The starting design is an 89-residue minibinder directed at a peptide methionine sulfoxide reductase from Alphaproteobacteria. All structures and outcomes here are computed predictions, not experimental measurements.

Target sequence: MNAFLDALDRLPVGYSEGLYRGTRWAVTLSASSDERRRWLWGEELGGAGRVSFNLYMLESGPALRPCEMPAEDVVAFVLGYEPEDAQPAEAVR

Starting binder: GFSFEDVFKYFGPAELFQFKSMQEGIEQYAEEEDDEALAEMLDLMTDFFDEMLDRLSRRGIISERERRRLRRMFRFLFIDLYEELLRRR

Predicted complex (target, then binder):
Amino acid sequence: MNAFLDALDRLPVGYSEGLYRGTRWAVTLSASSDERRRWLWGEELGGAGRVSFNLYMLESGPALRPCEMPAEDVVAFVLGYEPEDAQPAEAVR
Amino acid sequence: GFSFEDVFKYFGPAELFQFKSMQEGIEQYAEEEDDEALAEMLDLMTDFFDEMLDRLSRRGIISERERRRLRRMFRFLFIDLYEELLRRR
């Protein structure tokens, strides 16, 4: 949980694109104004991969709720996703 | 009327999956008899729908009067859900 939260804290809030396990992904990380809830939606560009979860900050501690996928896949994605400053359209053109 | 399903037709799949995940969490905490977490999750779901209704109002899809009415209706429905989950025990 601590490594997951640390990695999540390093991701940009809002829309980003980046790499996960050698493929490109579009990710949107959102947070409620009181930060009690964070949620993520990711889609593999040019593929069928998807990642989605809610994270709730309860009195008892953080609660990770994946959206129809295994928790270990969510954790692996957040730990391994590398958002990029690179602009692929500029690199190609 | 404007229903739960009507809300999601104005948003993408991310909001639908978010809602489904909240429902699963609520059911889990109800089954575990974790009343504090259950109440927190229902409060978070209330905030989720308040934000969605506010976004619909800002987009001109519903009026401010409709937003207030729907907000009260959803809050009633969440209270009824809470009572129903406790009754299942």

The binder lays two helices across the target's strands and adjoining loops. On helix 2, Pro13, Ala14 and Phe17 cover target Trp41, while Gln18, Ser21 and Gln28 hydrogen-bond to target Arg37, Asn54 and Arg65, respectively. On helix 3, Met41 and Leu44 meet target Tyr56, and Asp43 and Asp47 pair with target Arg36.

Each design is built on, and compared with, the best so far, called the template. Residues are the binder's unless marked as the target's.

## Design 1

The binder receives Gln28Glu, and the predicted outcome is a large improvement in binding. The hydrogen bond to target Arg65 becomes a salt bridge, and Tyr29 also gains contact with that arginine. Glutamate probably helps by adding a complementary charge at the same reach. This design becomes the template.

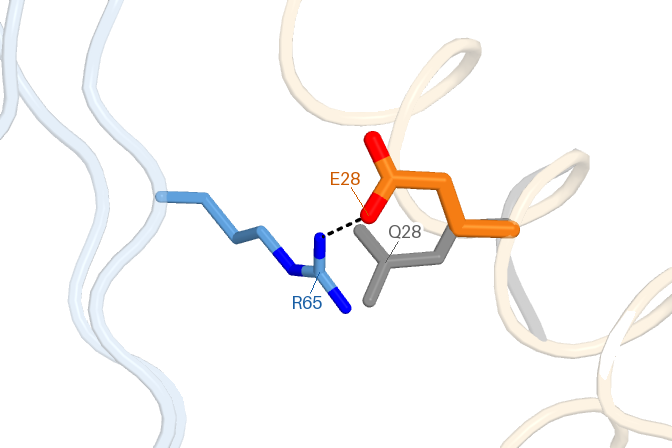
Gln28Glu beside target Arg65, with the old side chain gray, the new one orange and target residues blue. These views use one predicted model apiece and draw its polar contacts as dashes; the text goes by what most predictions agree on, which may be fewer bonds.

## Design 2

Were the template to take on Ser21Leu and Glu36Arg, the expected result would be a large loss of binding. No reliable pose emerges. Ser21 hydrogen-bonds to target Asn54 and the backbone of target Arg65 and Pro66, which a leucine side chain cannot do, although neither mutation is tested alone.

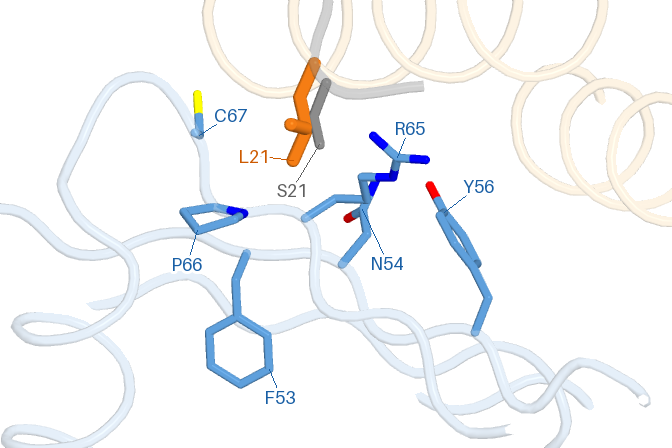
Ser21Leu among target Asn54, Tyr56, Arg65, Pro66 and Cys67.

## Design 3

The likely effect of Asp47Gln is that predicted binding stays about the same. Aspartate pairs with target Arg36 but lies near the like-charged target Asp34, whereas glutamine hydrogen-bonds to that aspartate. The lost attraction and relieved repulsion may cancel, and the template keeps Asp47.

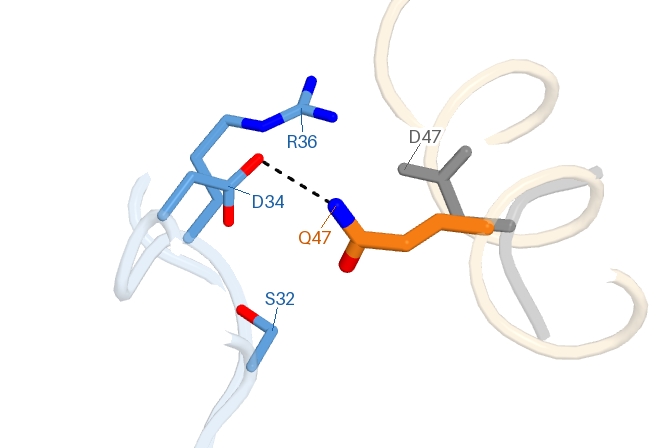
Asp47Gln near target Ser32, Asp34 and Arg36.

## Design 4

For the Ala37Val variant, the modelled interface binds far worse. Ala37, on helix 3, only grazes target Leu58, and the variant cannot be placed with confidence. Branched valine may crowd this spot or suit the helix poorly.

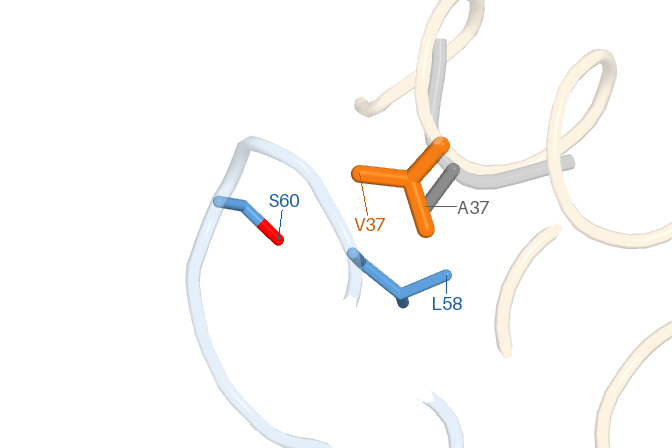
Ala37Val near target Leu58 and Ser60.

## Design 5

For Tyr29Trp with Leu44Phe, binding is expected to hold about level. Trp29 extends its packing to target Tyr56, and Phe44 to target Arg37 and Leu58, but position 29 loses its hydrogen bond to target Arg65. The larger rings seem to fit without net benefit, and neither is kept.

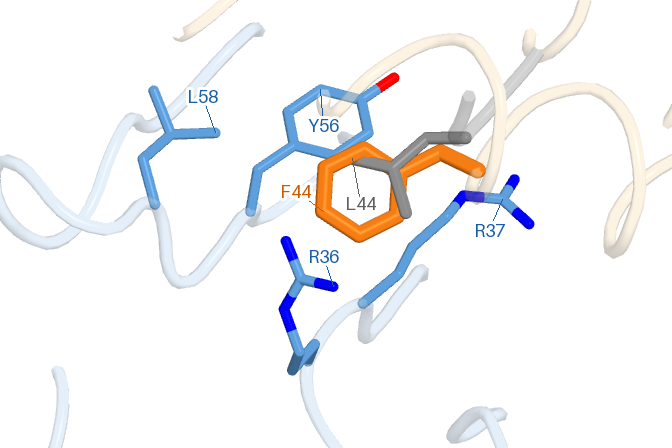
Leu44Phe among target Arg36, Arg37, Tyr56 and Leu58.

## Design 6

With Tyr29Leu and Glu40His, the binder is predicted to bind much less strongly. In the template, both positions rest against target Leu58, with Tyr29 hydrogen-bonding to target Arg65 and Glu40 to the backbone of target Glu59. The variant has no dependable pose, and either mutation could be responsible.

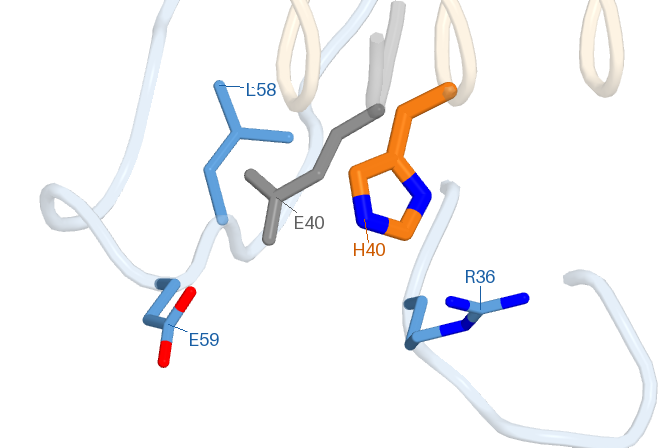
Glu40His near target Arg36, Leu58 and Glu59.

## Design 7

Tyr29Asp and Asp47Trp are introduced together, and the computed outcome is a steep decline in binding. The pose is uncertain. The pair removes a ring from target Leu58 and Arg65 and replaces the salt bridge to target Arg36 with bulk. That bridge is dispensable in design 3, so lost packing or crowding seems the likelier cause.

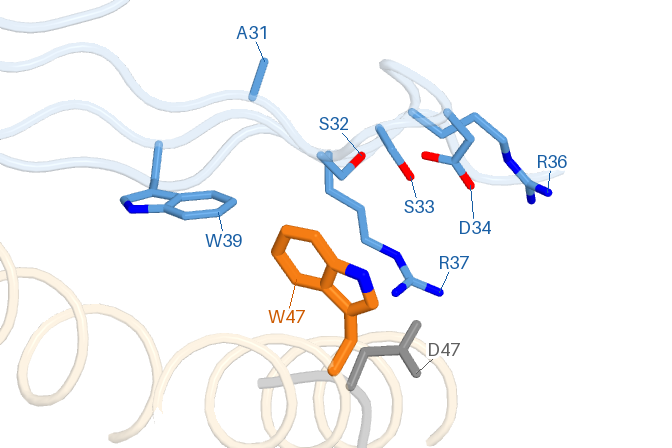
Asp47Trp near target Asp34, Arg36, Arg37 and Trp39.

## Design 8

Were the template to acquire Gln18Glu and Ser21Met, predicted binding would drop sharply. No convincing pose remains. Glutamate could in principle pair with target Arg37, the partner of Gln18, but methionine lacks the hydroxyl that Ser21 offers target Asn54. The two effects cannot be separated.

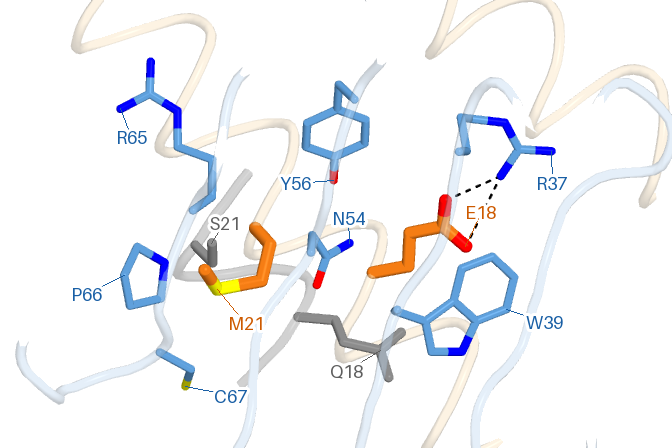
Ser21Met and Gln18Glu with target Arg37, Trp39, Asn54 and Arg65.

## Design 9

The expected effect of Pro13Gln with Glu36Asp is much weaker binding. Gln13 still lies against target Trp41, and Asp36 no longer sits near the like-charged target Glu59. Tyr29 releases target Arg65, but it does so harmlessly in design 3, so the contacts leave this decline unexplained.

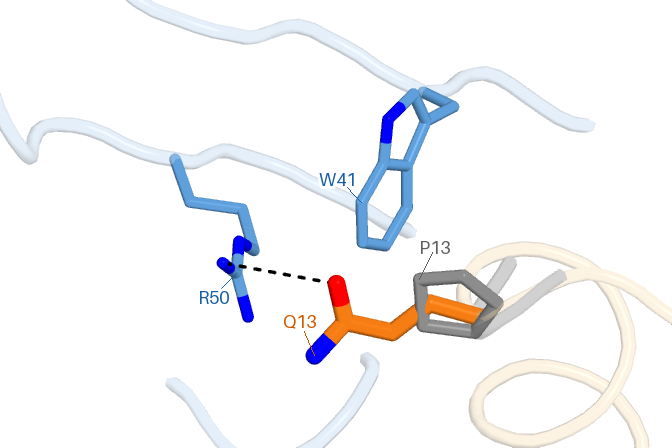
Pro13Gln beside target Trp41 and Arg50.

## Design 10

For the variant with Gly25Tyr and Asp47Phe, the computed interface binds far worse. Gly25, on helix 2, sits just within reach of target Arg65, where a ring may not fit, and Phe47 cannot form a salt bridge with target Arg36. Without a trustworthy pose, both explanations are tentative.

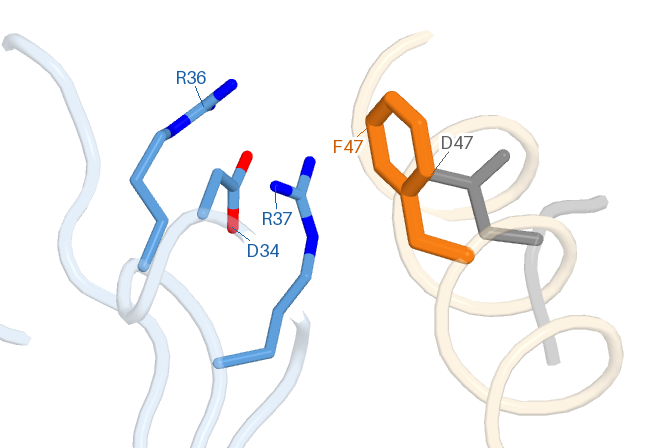
Asp47Phe near target Asp34, Arg36 and Arg37.

## Design 11

For Phe17Arg with Glu36Lys, binding is expected to rise. Arg17 keeps phenylalanine's contacts with target Trp41 and Cys67, gives up target Arg50 and hydrogen-bonds to target Ser52. On helix 3, Lys36 replaces a repulsion from target Glu59 with a salt bridge. Either change could supply the gain, and both enter the template.

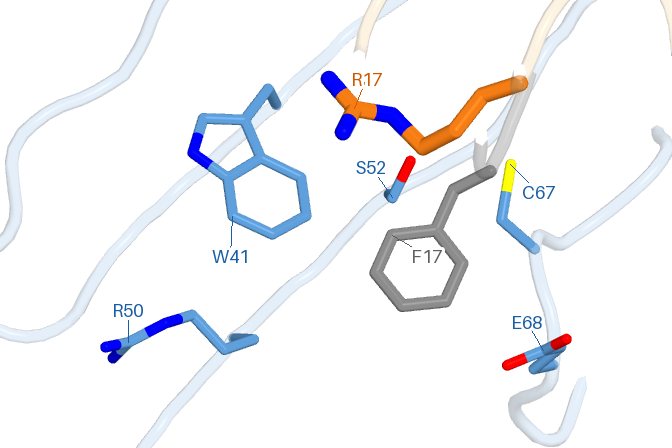
Phe17Arg among target Trp41, Arg50, Ser52, Cys67 and Glu68.

## Design 12

With Leu44Met and Phe48Arg, the binder is predicted to hold the target much less strongly. Met44 retains leucine's partners, target Arg36, Arg37 and Tyr56. Arg48, however, puts a positive charge where a ring lay against target Arg37, which also loses its hydrogen bond to Gln18. Repulsion is a plausible cause, though it is not isolated.

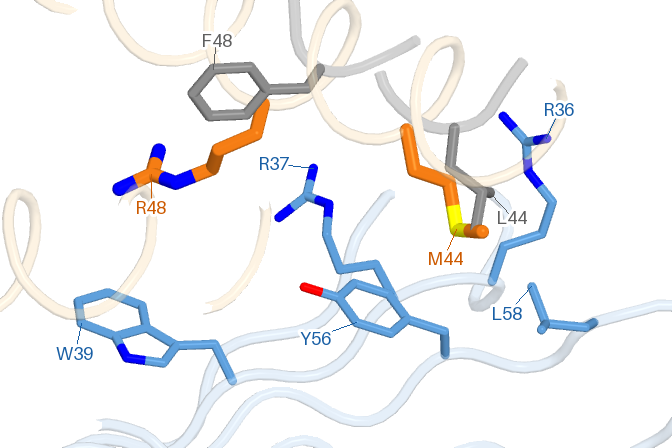
Leu44Met and Phe48Arg with target Arg36, Arg37 and Tyr56.

## Design 13

The template receives Gln18Ile and Ser21Gln, and the modelled outcome is a large decline in binding. The pose shifts, with position 18 losing target Arg37 and Trp39 and position 21 losing target Asn54 and Tyr56. Arg17 also disengages, suggesting that one or both of the replaced residues hold helix 2 in register.

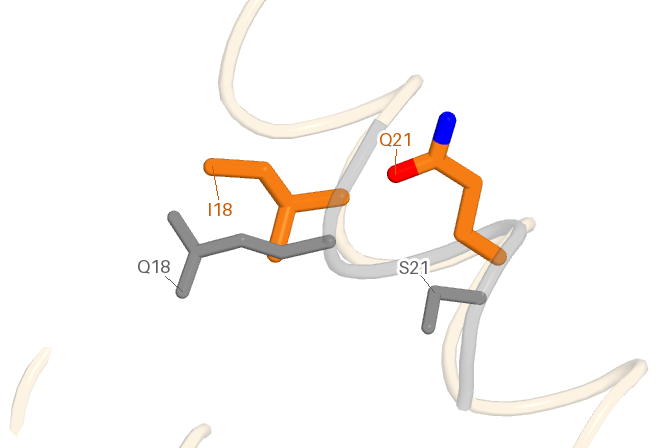
Ser21Gln and Gln18Ile, with the old binder laid onto the new pose.

## Design 14

Were the template to take on Ser21Asn and Met52Val, the predicted result would be improved binding. Asn21 keeps serine's hydrogen bonds to target Asn54 and Tyr56, bonds to the backbone of target Arg65 and Pro66, and touches target Cys67. A short amide appears to suit this polar site. Position 52, on helix 3, has no persistent target contact before or after, but may contribute indirectly. Both mutations are carried forward.

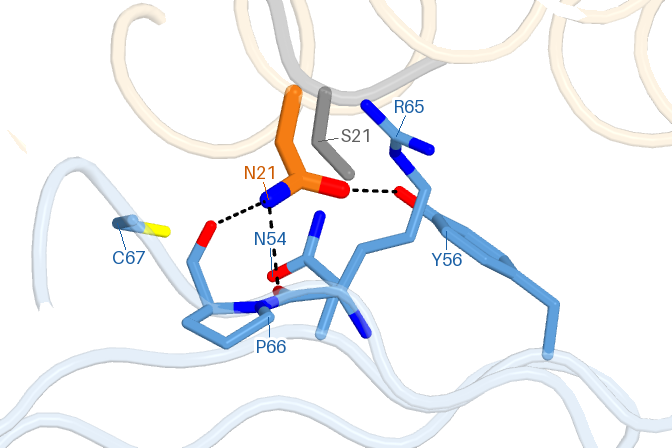
Ser21Asn among target Asn54, Tyr56, Arg65, Pro66 and Cys67.

## Design 15

The computed effect of Arg17Gln with Met22Leu is much weaker binding. Position 17 moves from target Trp41 to target Cys67. Leu22 still meets target Tyr56, but Asn21 loses its hydrogen bond to that tyrosine. Uncovering the tryptophan or disturbing the polar network could account for the loss.

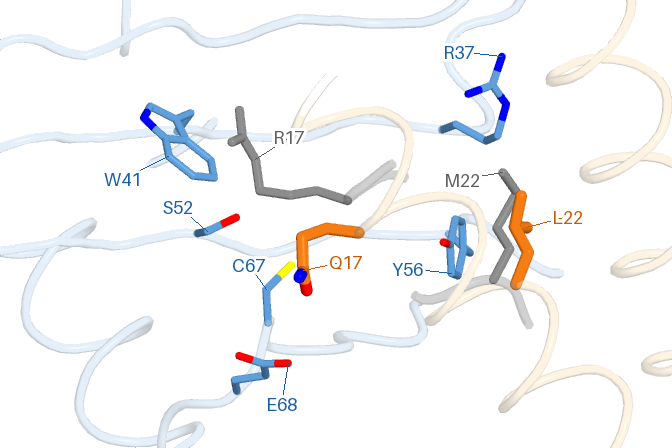
Arg17Gln and Met22Leu with target Trp41, Tyr56 and Cys67.

## Design 16

For the Leu44Asp variant, the interface is predicted to bind far worse. Leucine nestles against target Arg36, Arg37 and Tyr56, whereas aspartate pairs with target Arg37 and touches target Trp39 in a different pose. A salt bridge apparently cannot replace nonpolar packing here.

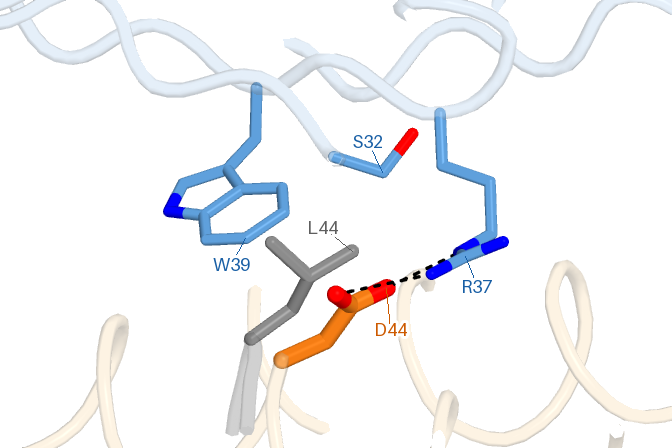
Leu44Asp near target Ser32, Arg37 and Trp39, with the old binder laid onto the new pose.

## Design 17

For Glu24Arg, binding is expected to stay about level. Glu24, on helix 2, only brushes target Arg65, while Arg24 forms a salt bridge with target Glu68. Competition from water may limit the value of that pair, and the template is unchanged.

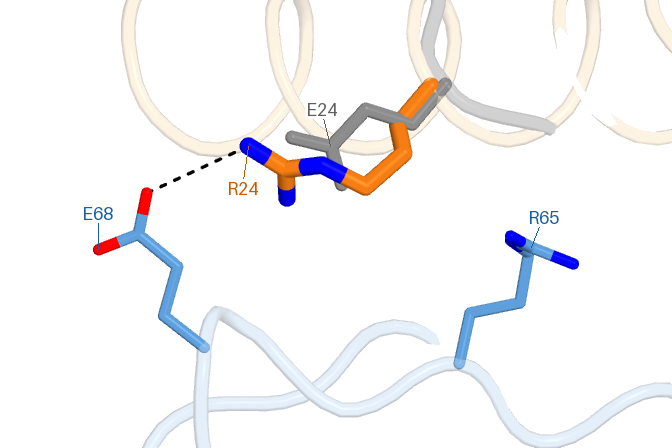
Glu24Arg near target Arg65 and Glu68.

## The final design and the target's preferences

Design 14 is the best overall, carrying Phe17Arg, Ser21Asn, Gln28Glu, Glu36Lys and Met52Val. Its interface is confidently modelled, and its predicted binding is far better than the starting design's.

Final binder: GFSFEDVFKYFGPAELRQFKNMQEGIEEYAEEEDDKALAEMLDLMTDFFDEVLDRLSRRGIISERERRRLRRMFRFLFIDLYEELLRRR

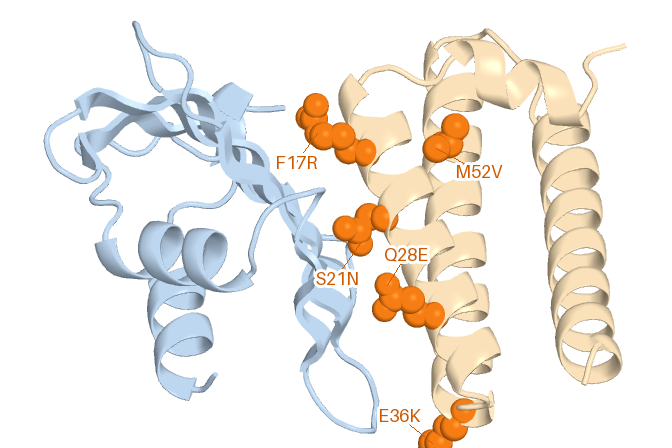
The final complex, with the target pale blue, the binder pale orange and side chains that differ from the start as orange spheres.

On helix 2, the predictions favor glutamate at position 28 opposite target Arg65, the only gain traced to a single mutation. They also favor a short hydrogen-bonding residue at 21 for target Asn54 and the nearby backbone, glutamine at 18 for target Arg37, and arginine or phenylalanine at 17 over target Trp41. An aromatic ring at 29 appears to suit target Leu58. On helix 3, they favor a sizeable nonpolar residue at 44 against target Tyr56 and, at least alongside Arg17, lysine at 36 facing target Glu59.

The predictions argue directly against aspartate at 44 and valine at 37. Paired mutations also caution against longer side chains at 21, bulk at 25, loss of the ring at 29, aromatics at 47 and a positive charge at 48 beside target Arg37. Added contacts, such as a salt bridge from position 24, do not necessarily improve predicted binding.